Side-chain swaps in a minibinder against an Mth938-like protein

The target was an Mth938-like domain-containing protein from Hyphomicrobiales, possibly a single domain of it.

Target sequence: MSFSEDERHLPGRFAIDAYGDGGFRFGDLSHRGSLLALPSGMWAWRCGSPTDLDAAAFERVLQEAEAIDTLLIGTGADLAPLKRDLRQALREAGMVVEVMATGAAARTWNVLIAEERRVAAALLAVA

The starting minibinder had 64 residues: MDDLSPETRERVIEAGGTLSLRILGFIFHAFKAVNAEEFRAQGLSLDEIGLRFAEWLRRHWLVR

Predicted starting complex, target first:
């Protein structure tokens, strides 16, 4: 970890009201940067592009994996593949992994939390 | 989604772009639930609902 930056965390699971301009809006807040939406709440995520997606990026997701059935991964403006080892590690933790563009992932997140499903989302910010 | 005719299911898959069948199933379930009263009042078959869903996906889901 090259910075000792506070990881911003809002307890609770919120619908994502908007995305773009490098961030997301939820819970009457504007969040700049990428987002992890987990059973424990909404967390700042330090990833900026698909090439940043490695096991370290998903450490908190893996810590909460027992509470997650479906992991949505929004890879930015367009679908980007996950590295095979990462995808397998996430699946071995018991999660179904669904990879898509960030906009689709955010919309899917809203649907699934409204149905109270055990879902998490790892969303790269888009411009 | 298994309950749709093959033709209708293909239209849904096509409208869904890169979304997996599993995700489309979740979204379709929610789409039916939110609109259930309206669809029942109109007497729509499951395939007709599926075609409405495919059109809705094109208008609302594939826009980034």
């Amino acid at each position: 970890m090259s910075f000792s930056e506070d990881e911003r965390h809002l307890p609770g699971r919120f619908a994502i009201d908007a995305y773009g301009d490098g961030g997301f809006r939820f819970g009457d807040l504007s969040h700049r940067g990428s987002l992890l939406a987990l059973p424990s709440g909404m967390w700042a995520w330090r990833c900026g592009s698909p090439t940043d997606l490695d096991a370290a990026a998903f450490e908190r997701v893996l810590q909460e994996a027992e509470a997650i059935d479906t992991l949505l991964i929004g890879t930015g403006a367009d679908l980007a593949p996950l590295k095979r080892d990462l995808r397998q590690a996430l699946r071995e933790a018991g999660m179904v992994v669904e990879v898509m563009a960030t906009g689709a992932a955010a919309r899917t997140w809203n649907v699934l939390i409204a149905e109270e499903r055990r879902v998490a989302a790892a969303l790269l910010a888009v411009a | 989604m298994d309950d749709l005719s093959p033709e209708t299911r293909e239209r849904v898959i096509e409208a869904g772009g890169t979304l997996s069948l599993r995700i489309l199933g979740f979204i379709f379930h929610a789409f039916k639930a939110v609109n259930a009263e309206e669809f029942r009042a109109q007497g729509l078959s499951l395939d007709e609902i599926g075609l409405r869903f495919a059109e809705w996906l094109r208008r609302h889901w594939l826009v980034r």

On the target, the site joined strand residues, including Thr70, Val96, Glu98 and Met100, to a helical face running from Gly103 to Glu115. That face offered the hydrophobic Val111 and Leu112 between the charged Arg107 and Glu115, with Arg117 in the loop beyond. All the structures and binding outcomes described here were computed, and none was measured. Each trial was built on the best design so far, the incumbent, and compared with it.

The first trial made I23L in the binder's second helix, where Ile23 lay against target Glu98 and Thr108. Carrying this swap, the binder was predicted to bind less well than the starting design, which stayed the incumbent. The variant could not be placed reliably on the target. Since the two side chains have the same size and similar hydrophobicity, the position of the branch probably mattered.

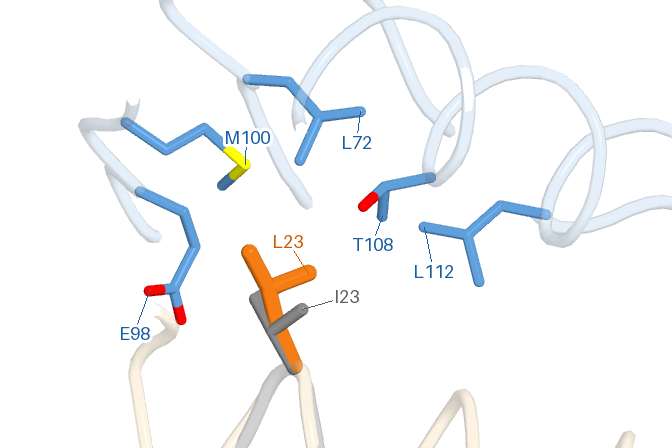
I23L superposed on the earlier pose, with the old side chain gray, the new one orange, and target residues including Glu98, Met100 and Thr108 blue. In every panel, a dashed line is a polar contact in that particular model; the text follows the consensus of the predictions, so the two can differ.

Further along that helix, A30H replaced a small alanine that touched target Glu115. The swap was expected to strengthen the complex greatly, and the variant became the incumbent. His30 reached target Val111 and hydrogen-bonded to Glu115. An imidazole plausibly suited this border between hydrophobic and charged surface, offering a flat face to the valine and a polar nitrogen to the carboxylate.

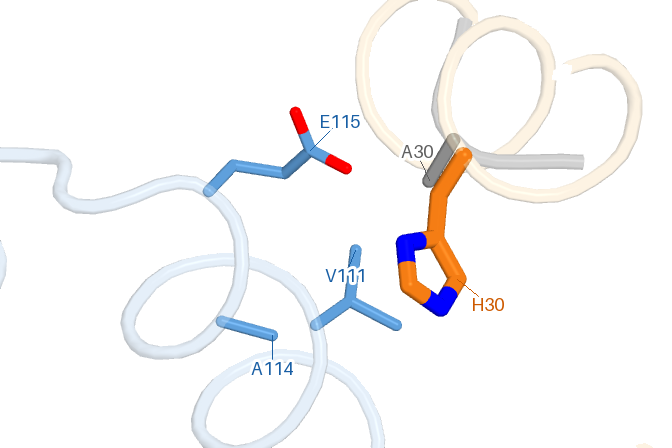
A30H beside target Val111, Ala114 and Glu115.

T18N+S20A altered the loop before the second helix, where binder Thr18 rested on target Leu79 and binder Ser20 hydrogen-bonded to target Glu98. Engineered into the incumbent, the pair loosened predicted binding severely and was dropped. No trustworthy pose emerged. Alanine lacks the serine hydroxyl, a likely cost next to a carboxylate, but the threonine swap may have contributed too.

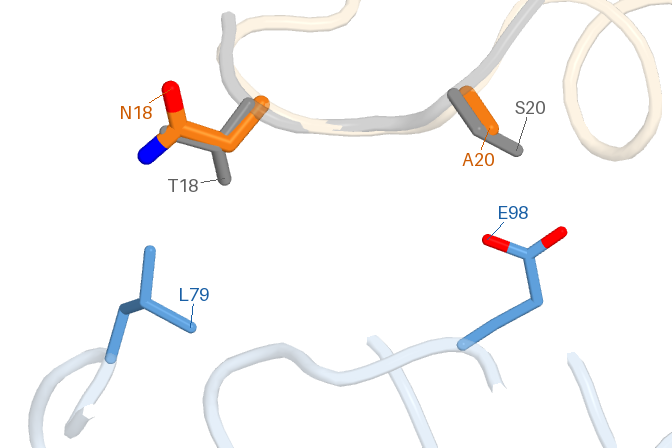
T18N+S20A with target Leu79 and Glu98.

R64K changed the binder's C-terminal arginine, which in the incumbent only grazed target Tyr19 and Arg107. With lysine there, modelled binding was about the same, and the arginine was retained. Lys64 merely brushed target Leu79. Exchanging one positive side chain for another at a loosely engaged chain end presumably put little at stake.

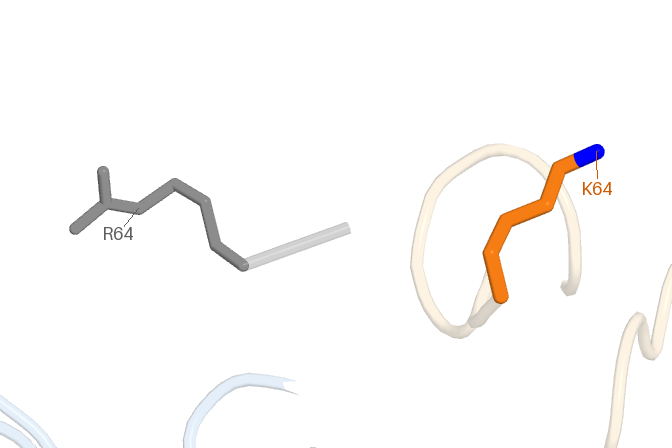
R64K, with the old binder superposed on the new pose and no target residue near enough to draw.

S20Y+W61H changed both the serine bonded to target Glu98 and a tryptophan in the binder's C-terminal loop. Trp61 lay against target Arg107, Thr108 and Val111, and its backbone hydrogen-bonded to Arg107. The combination was expected to weaken the complex greatly and was not kept. Its placement was uncertain. Tyrosine may have been too bulky for the serine's position, or histidine too small to cover the tryptophan's patch.

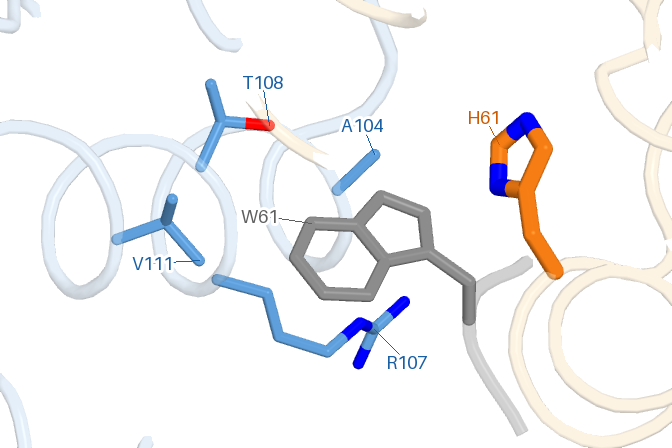
W61H overlaid on the earlier pose, with target Ala104, Arg107, Thr108 and Val111.

W61E then changed only the tryptophan, with its contacts to target Arg107, Thr108 and Val111. This swap sharply loosened computed binding, so Trp61 stayed. The variant had no dependable pose. A glutamate might in principle pair with Arg107, but that prospect apparently could not make up for losing a broad aromatic surface.

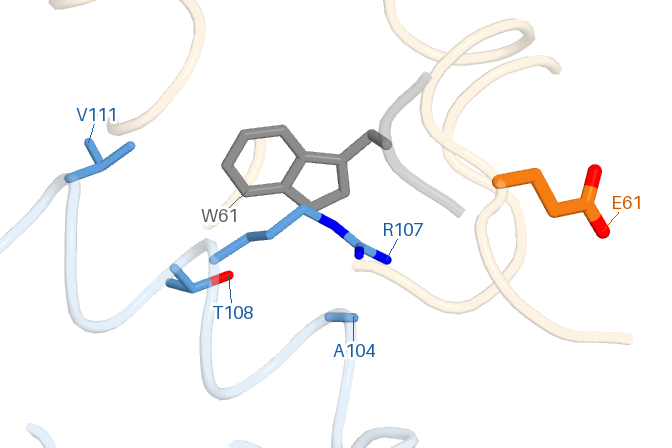
W61E overlaid on the earlier pose, near target Arg107, Thr108 and Val111.

I23H put an imidazole in place of the isoleucine that met target Glu98 and Thr108. Carrying it, the binder was heavily impaired in predicted binding, and the incumbent stood. The new contacts could not be assigned with confidence. Taken with the leucine result, this suggested that the position needed isoleucine's particular shape, and that a polar ring was a poorer substitute than another aliphatic chain.

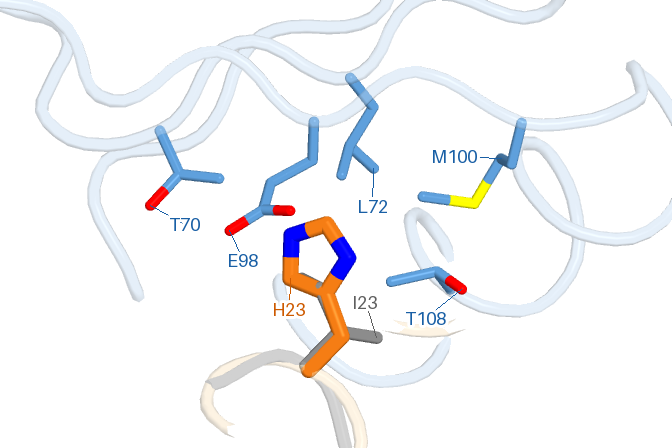
I23H superposed on the earlier pose, among target Leu72, Glu98, Met100 and Thr108.

H30M+L62M introduced two methionines. Binder His30 had touched target Val111 and bonded to Glu115, while binder Leu62 had no persistent partner on the target. The pair was expected to give a much weaker complex and was discarded. There was no reliable structure to inspect. Loss of the histidine's hydrogen bond was a reasonable suspect, although neither swap was tested alone.

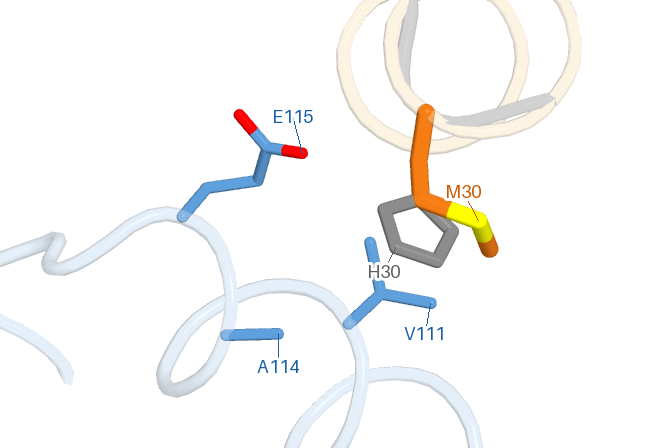
H30M overlaid on the earlier pose, with target Val111, Ala114 and Glu115.

L62P replaced that same unengaged leucine in the C-terminal loop. Built into the incumbent, it tightened predicted binding and was carried forward alongside A30H. Pro62 settled against target Gly103 and Arg107, although the backbone hydrogen bond from binder Trp61 to Arg107 disappeared. Proline restricts the backbone, so it may have steadied the loop while fitting its compact ring against the target helix.

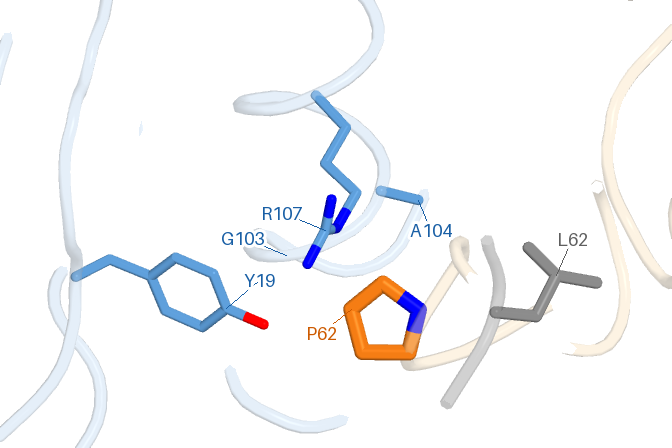
L62P with target Tyr19, Gly103, Ala104 and Arg107.

R22P placed a proline early in the second helix. Binder Arg22 had hydrogen-bonded to target Thr70, lain against Val96 and formed a salt bridge with Glu98. With this swap the binder was predicted to bind far less well, and it was rejected. Pro22 made only glancing contact with Glu98. It had neither the reach nor the charge of arginine, which probably explained the loss, and it may also have disturbed the helix.

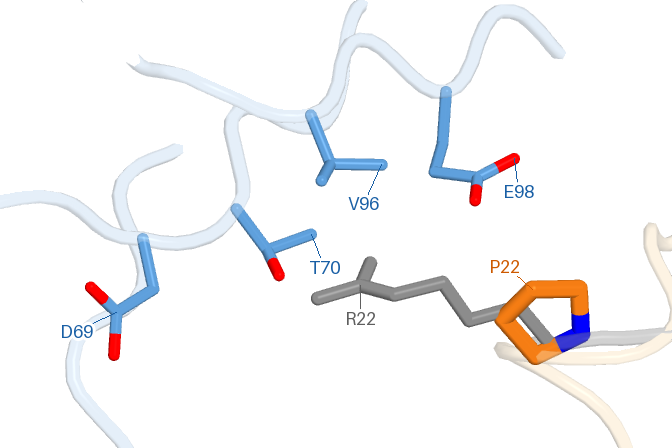
R22P facing target Asp69, Thr70, Val96 and Glu98.

A33R+H60N involved two binder helices. Ala33 in the second had no lasting target contact, and His60 in the third hydrogen-bonded through its backbone to target Arg107. The swaps were expected to strengthen the complex, and both joined the incumbent. Arg33 lay against target Glu115 and formed a salt bridge with it, while Asn60 preserved the backbone bond. The added charge pair was the visible difference, but the trial could not divide the credit between the swaps.

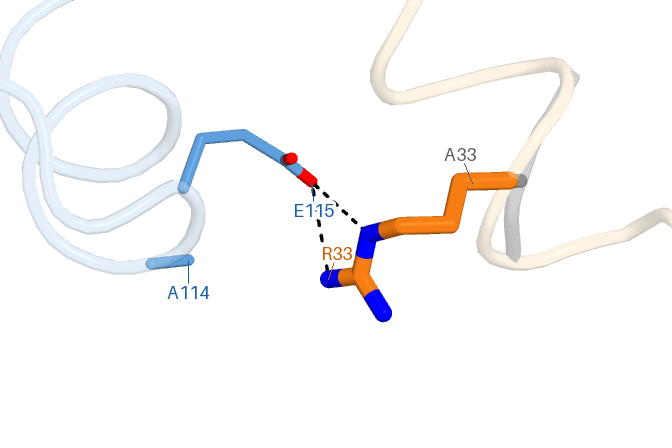
A33R beside target Ala114 and Glu115.

F26M+H29D changed the middle of the second helix, where binder Phe26 leaned on target Leu112 and Arg117, and binder His29 by now scarcely reached target Glu115. Introduced together, the swaps roughly preserved modelled binding, and the incumbent remained. Met26 kept the phenylalanine's partners, and Asp29 only skimmed Arg117. Elsewhere, binder Trp61 gained a hydrogen bond to the backbone of target Ala104, while binder Pro62 lost contact with target Arg107. Methionine seemed able to stand in for the ring, though offsetting effects could not be excluded.

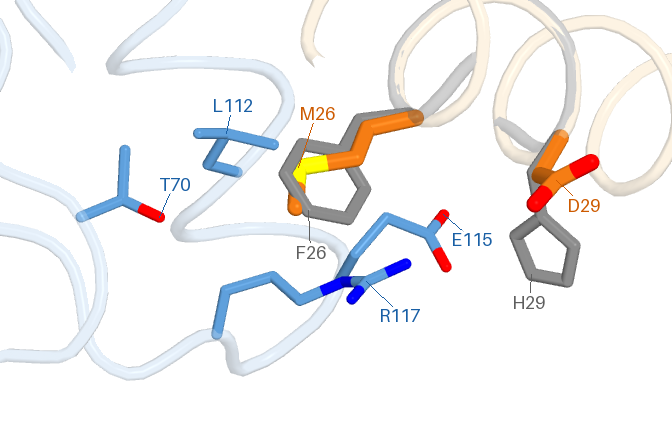
F26M+H29D with target Thr70, Leu112, Glu115 and Arg117.

H29E+H30R replaced adjacent binder histidines, the first marginal to the interface and the second touching target Val111 and Glu115 and hydrogen-bonding to the latter. Carrying both swaps, the binder was impaired in predicted binding and was set aside. Arg30 kept those partners and made a salt bridge with Glu115, while Glu29 found no stable contact. The contacts did not explain the decline, though a new acid near Glu115 or the flexibility of arginine might have had a cost.

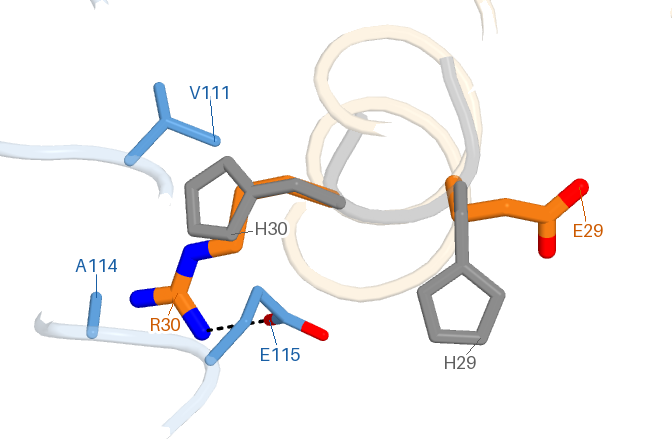
H29E+H30R near target Val111, Ala114 and Glu115.

H30L exchanged the histidine on target Val111 and Glu115 for a purely hydrophobic side chain. It was expected to weaken the complex substantially, and His30 was kept. No convincing bound arrangement was obtained. Leucine might suit the valine but cannot hydrogen-bond to the glutamate through its side chain, so the position appeared to need a polar group, consistent with the earlier methionine variant.

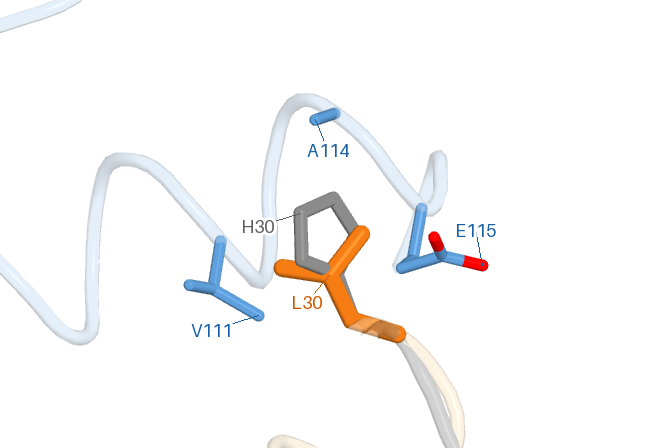
H30L superposed on the earlier pose, with target Val111, Ala114 and Glu115.

H30N substituted a small amide for the same histidine, the one bonded to target Glu115. Engineered into the incumbent, it loosened predicted binding, though less drastically than leucine, and was not adopted. Asn30 still touched target Val111 and Glu115 and retained the hydrogen bond, so the contacts alone gave no reason for the loss. Perhaps the larger, rigid imidazole filled the space better or held its donor at a better angle.

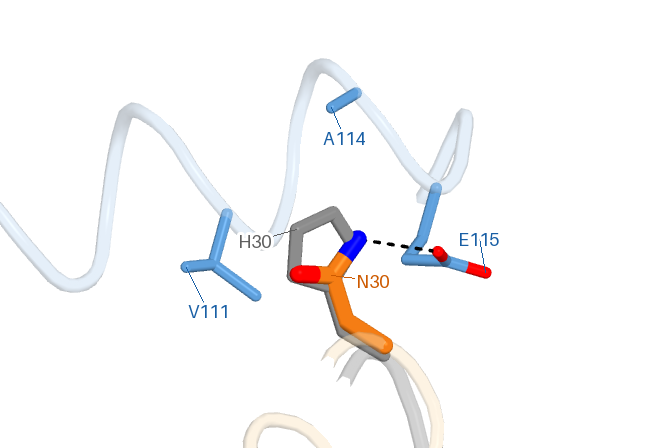
H30N beside target Val111, Ala114 and Glu115.

N60E+W61Q altered the junction of the binder's third helix and terminal loop. Asn60 had a backbone bond to target Arg107, while Trp61 now covered target Ala104, Arg107 and Val111 and hydrogen-bonded to Thr108. With both swaps, computed binding was much poorer, and the incumbent held. Glu60 hardly reached Arg107, and Gln61 just grazed target Tyr19 and Gly103. Binder Ile27 gained contact with Val111, and binder Trp56 and the Leu57 backbone with Arg107, but binder Arg33 and Pro62 no longer rested on target Glu115 and Gly103, respectively. The interface seemed to have shifted without recovering what it lost.

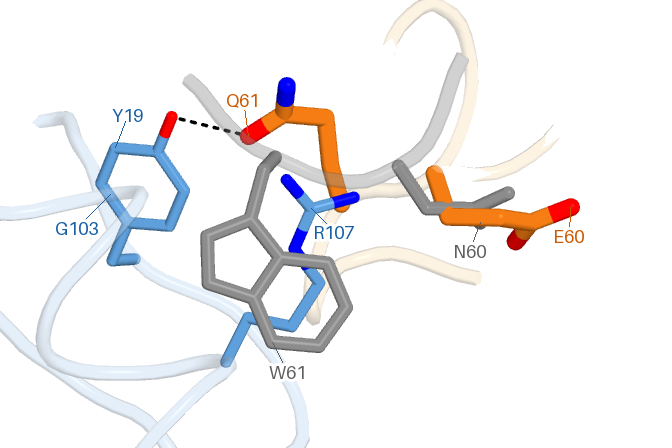
N60E+W61Q, with the old binder superposed on the new pose near target Tyr19, Gly103 and Arg107.

W61Q alone removed the indole from target Ala104, Arg107, Thr108 and Val111 while leaving binder Asn60 in place. It was expected to weaken the complex greatly and was not kept. Gln61 hydrogen-bonded to Arg107 but did not reproduce the tryptophan's packing, and binder Pro62 lost its contact with target Gly103. This swap was therefore sufficient for a large predicted loss, probably because a polar bond could not replace the indole's broad surface.

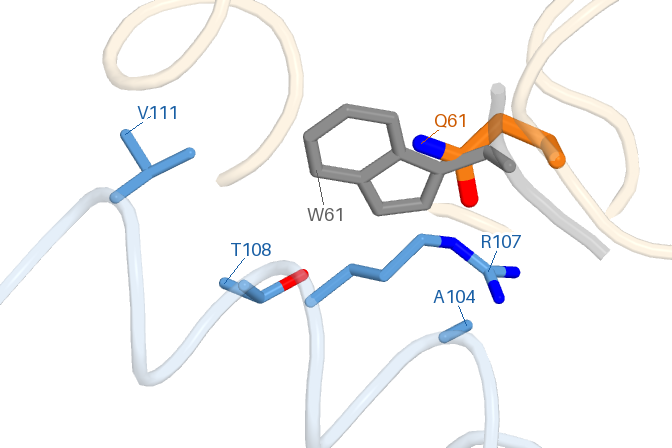
W61Q with target Ala104, Arg107, Thr108 and Val111.

H30R+W61L changed two binder residues that shared target Val111, the histidine also bonding to Glu115 and the tryptophan to Thr108. Together the swaps loosened modelled binding severely, leaving the incumbent in place. The pose was too uncertain to interpret. Every variant lacking Trp61 had fared badly, so leucine may have been too small despite being hydrophobic, but its effect could not be separated from the arginine's.

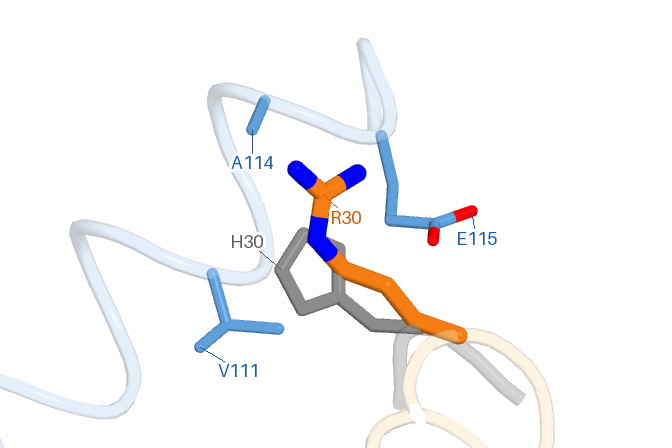
H30R near target Val111, Ala114 and Glu115.

F26T shortened the binder side chain that spanned target Leu112 and Arg117. Carrying threonine, the binder was predicted to bind more weakly, and Phe26 stayed. Thr26 touched Leu112 but no longer Arg117. New packing of binder Trp61 on target Thr108 and binder Pro62 on target Tyr19 evidently did not compensate. Since methionine had kept both partners, reach and nonpolar bulk seemed more important here than aromaticity.

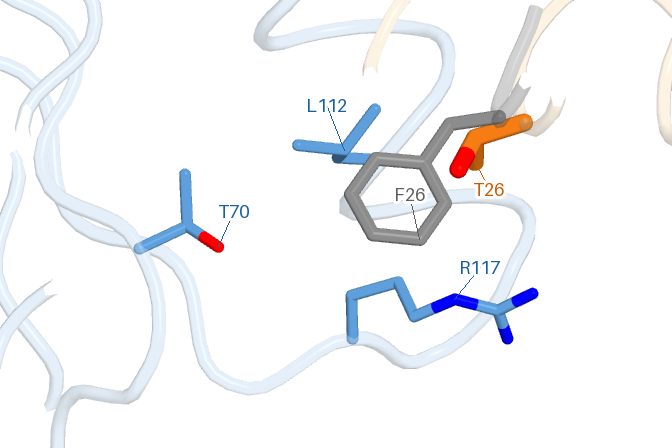
F26T with target Thr70, Leu112 and Arg117.

The best design overall carried A30H+A33R+H60N+L62P. It was predicted to bind far better than the start, and its interface was modelled with confidence.

Final sequence: MDDLSPETRERVIEAGGTLSLRILGFIFHHFKRVNAEEFRAQGLSLDEIGLRFAEWLRRNWPVR

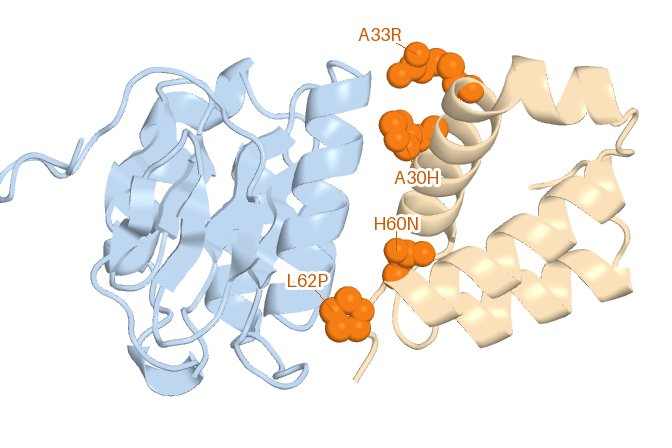
The whole final complex, with the target pale blue, the binder pale orange, and side chains that differ from the start as orange spheres.

The predictions favored a binder that engaged both the target's strands and its helical face. Toward the strands, binder Ser20 and Arg22 supplied a small hydrogen-bonding group and a long positive side chain for target Glu98, with the beta-branched Ile23 alongside and binder Thr18 and Leu19 covering target Leu79 and Met100. Binder position 26 did best with a large hydrophobic residue reaching target Leu112 and Arg117. Histidine was preferred at position 30, where it both touched target Val111 and bonded to Glu115, and binder Arg33, tested only together with Asn60, added a salt bridge to that glutamate. In the binder's terminal loop, the predictions favored the broad ring of Trp61 followed by the compact Pro62 against the target helix.

They disfavored proline at binder position 22, leucine or histidine at 23, a short side chain at 26, a purely hydrophobic one at 30, and every variant that gave up Ser20 or Trp61, although Ser20 was never changed alone. Positions 29 and 64 made little contact and appeared to leave more freedom.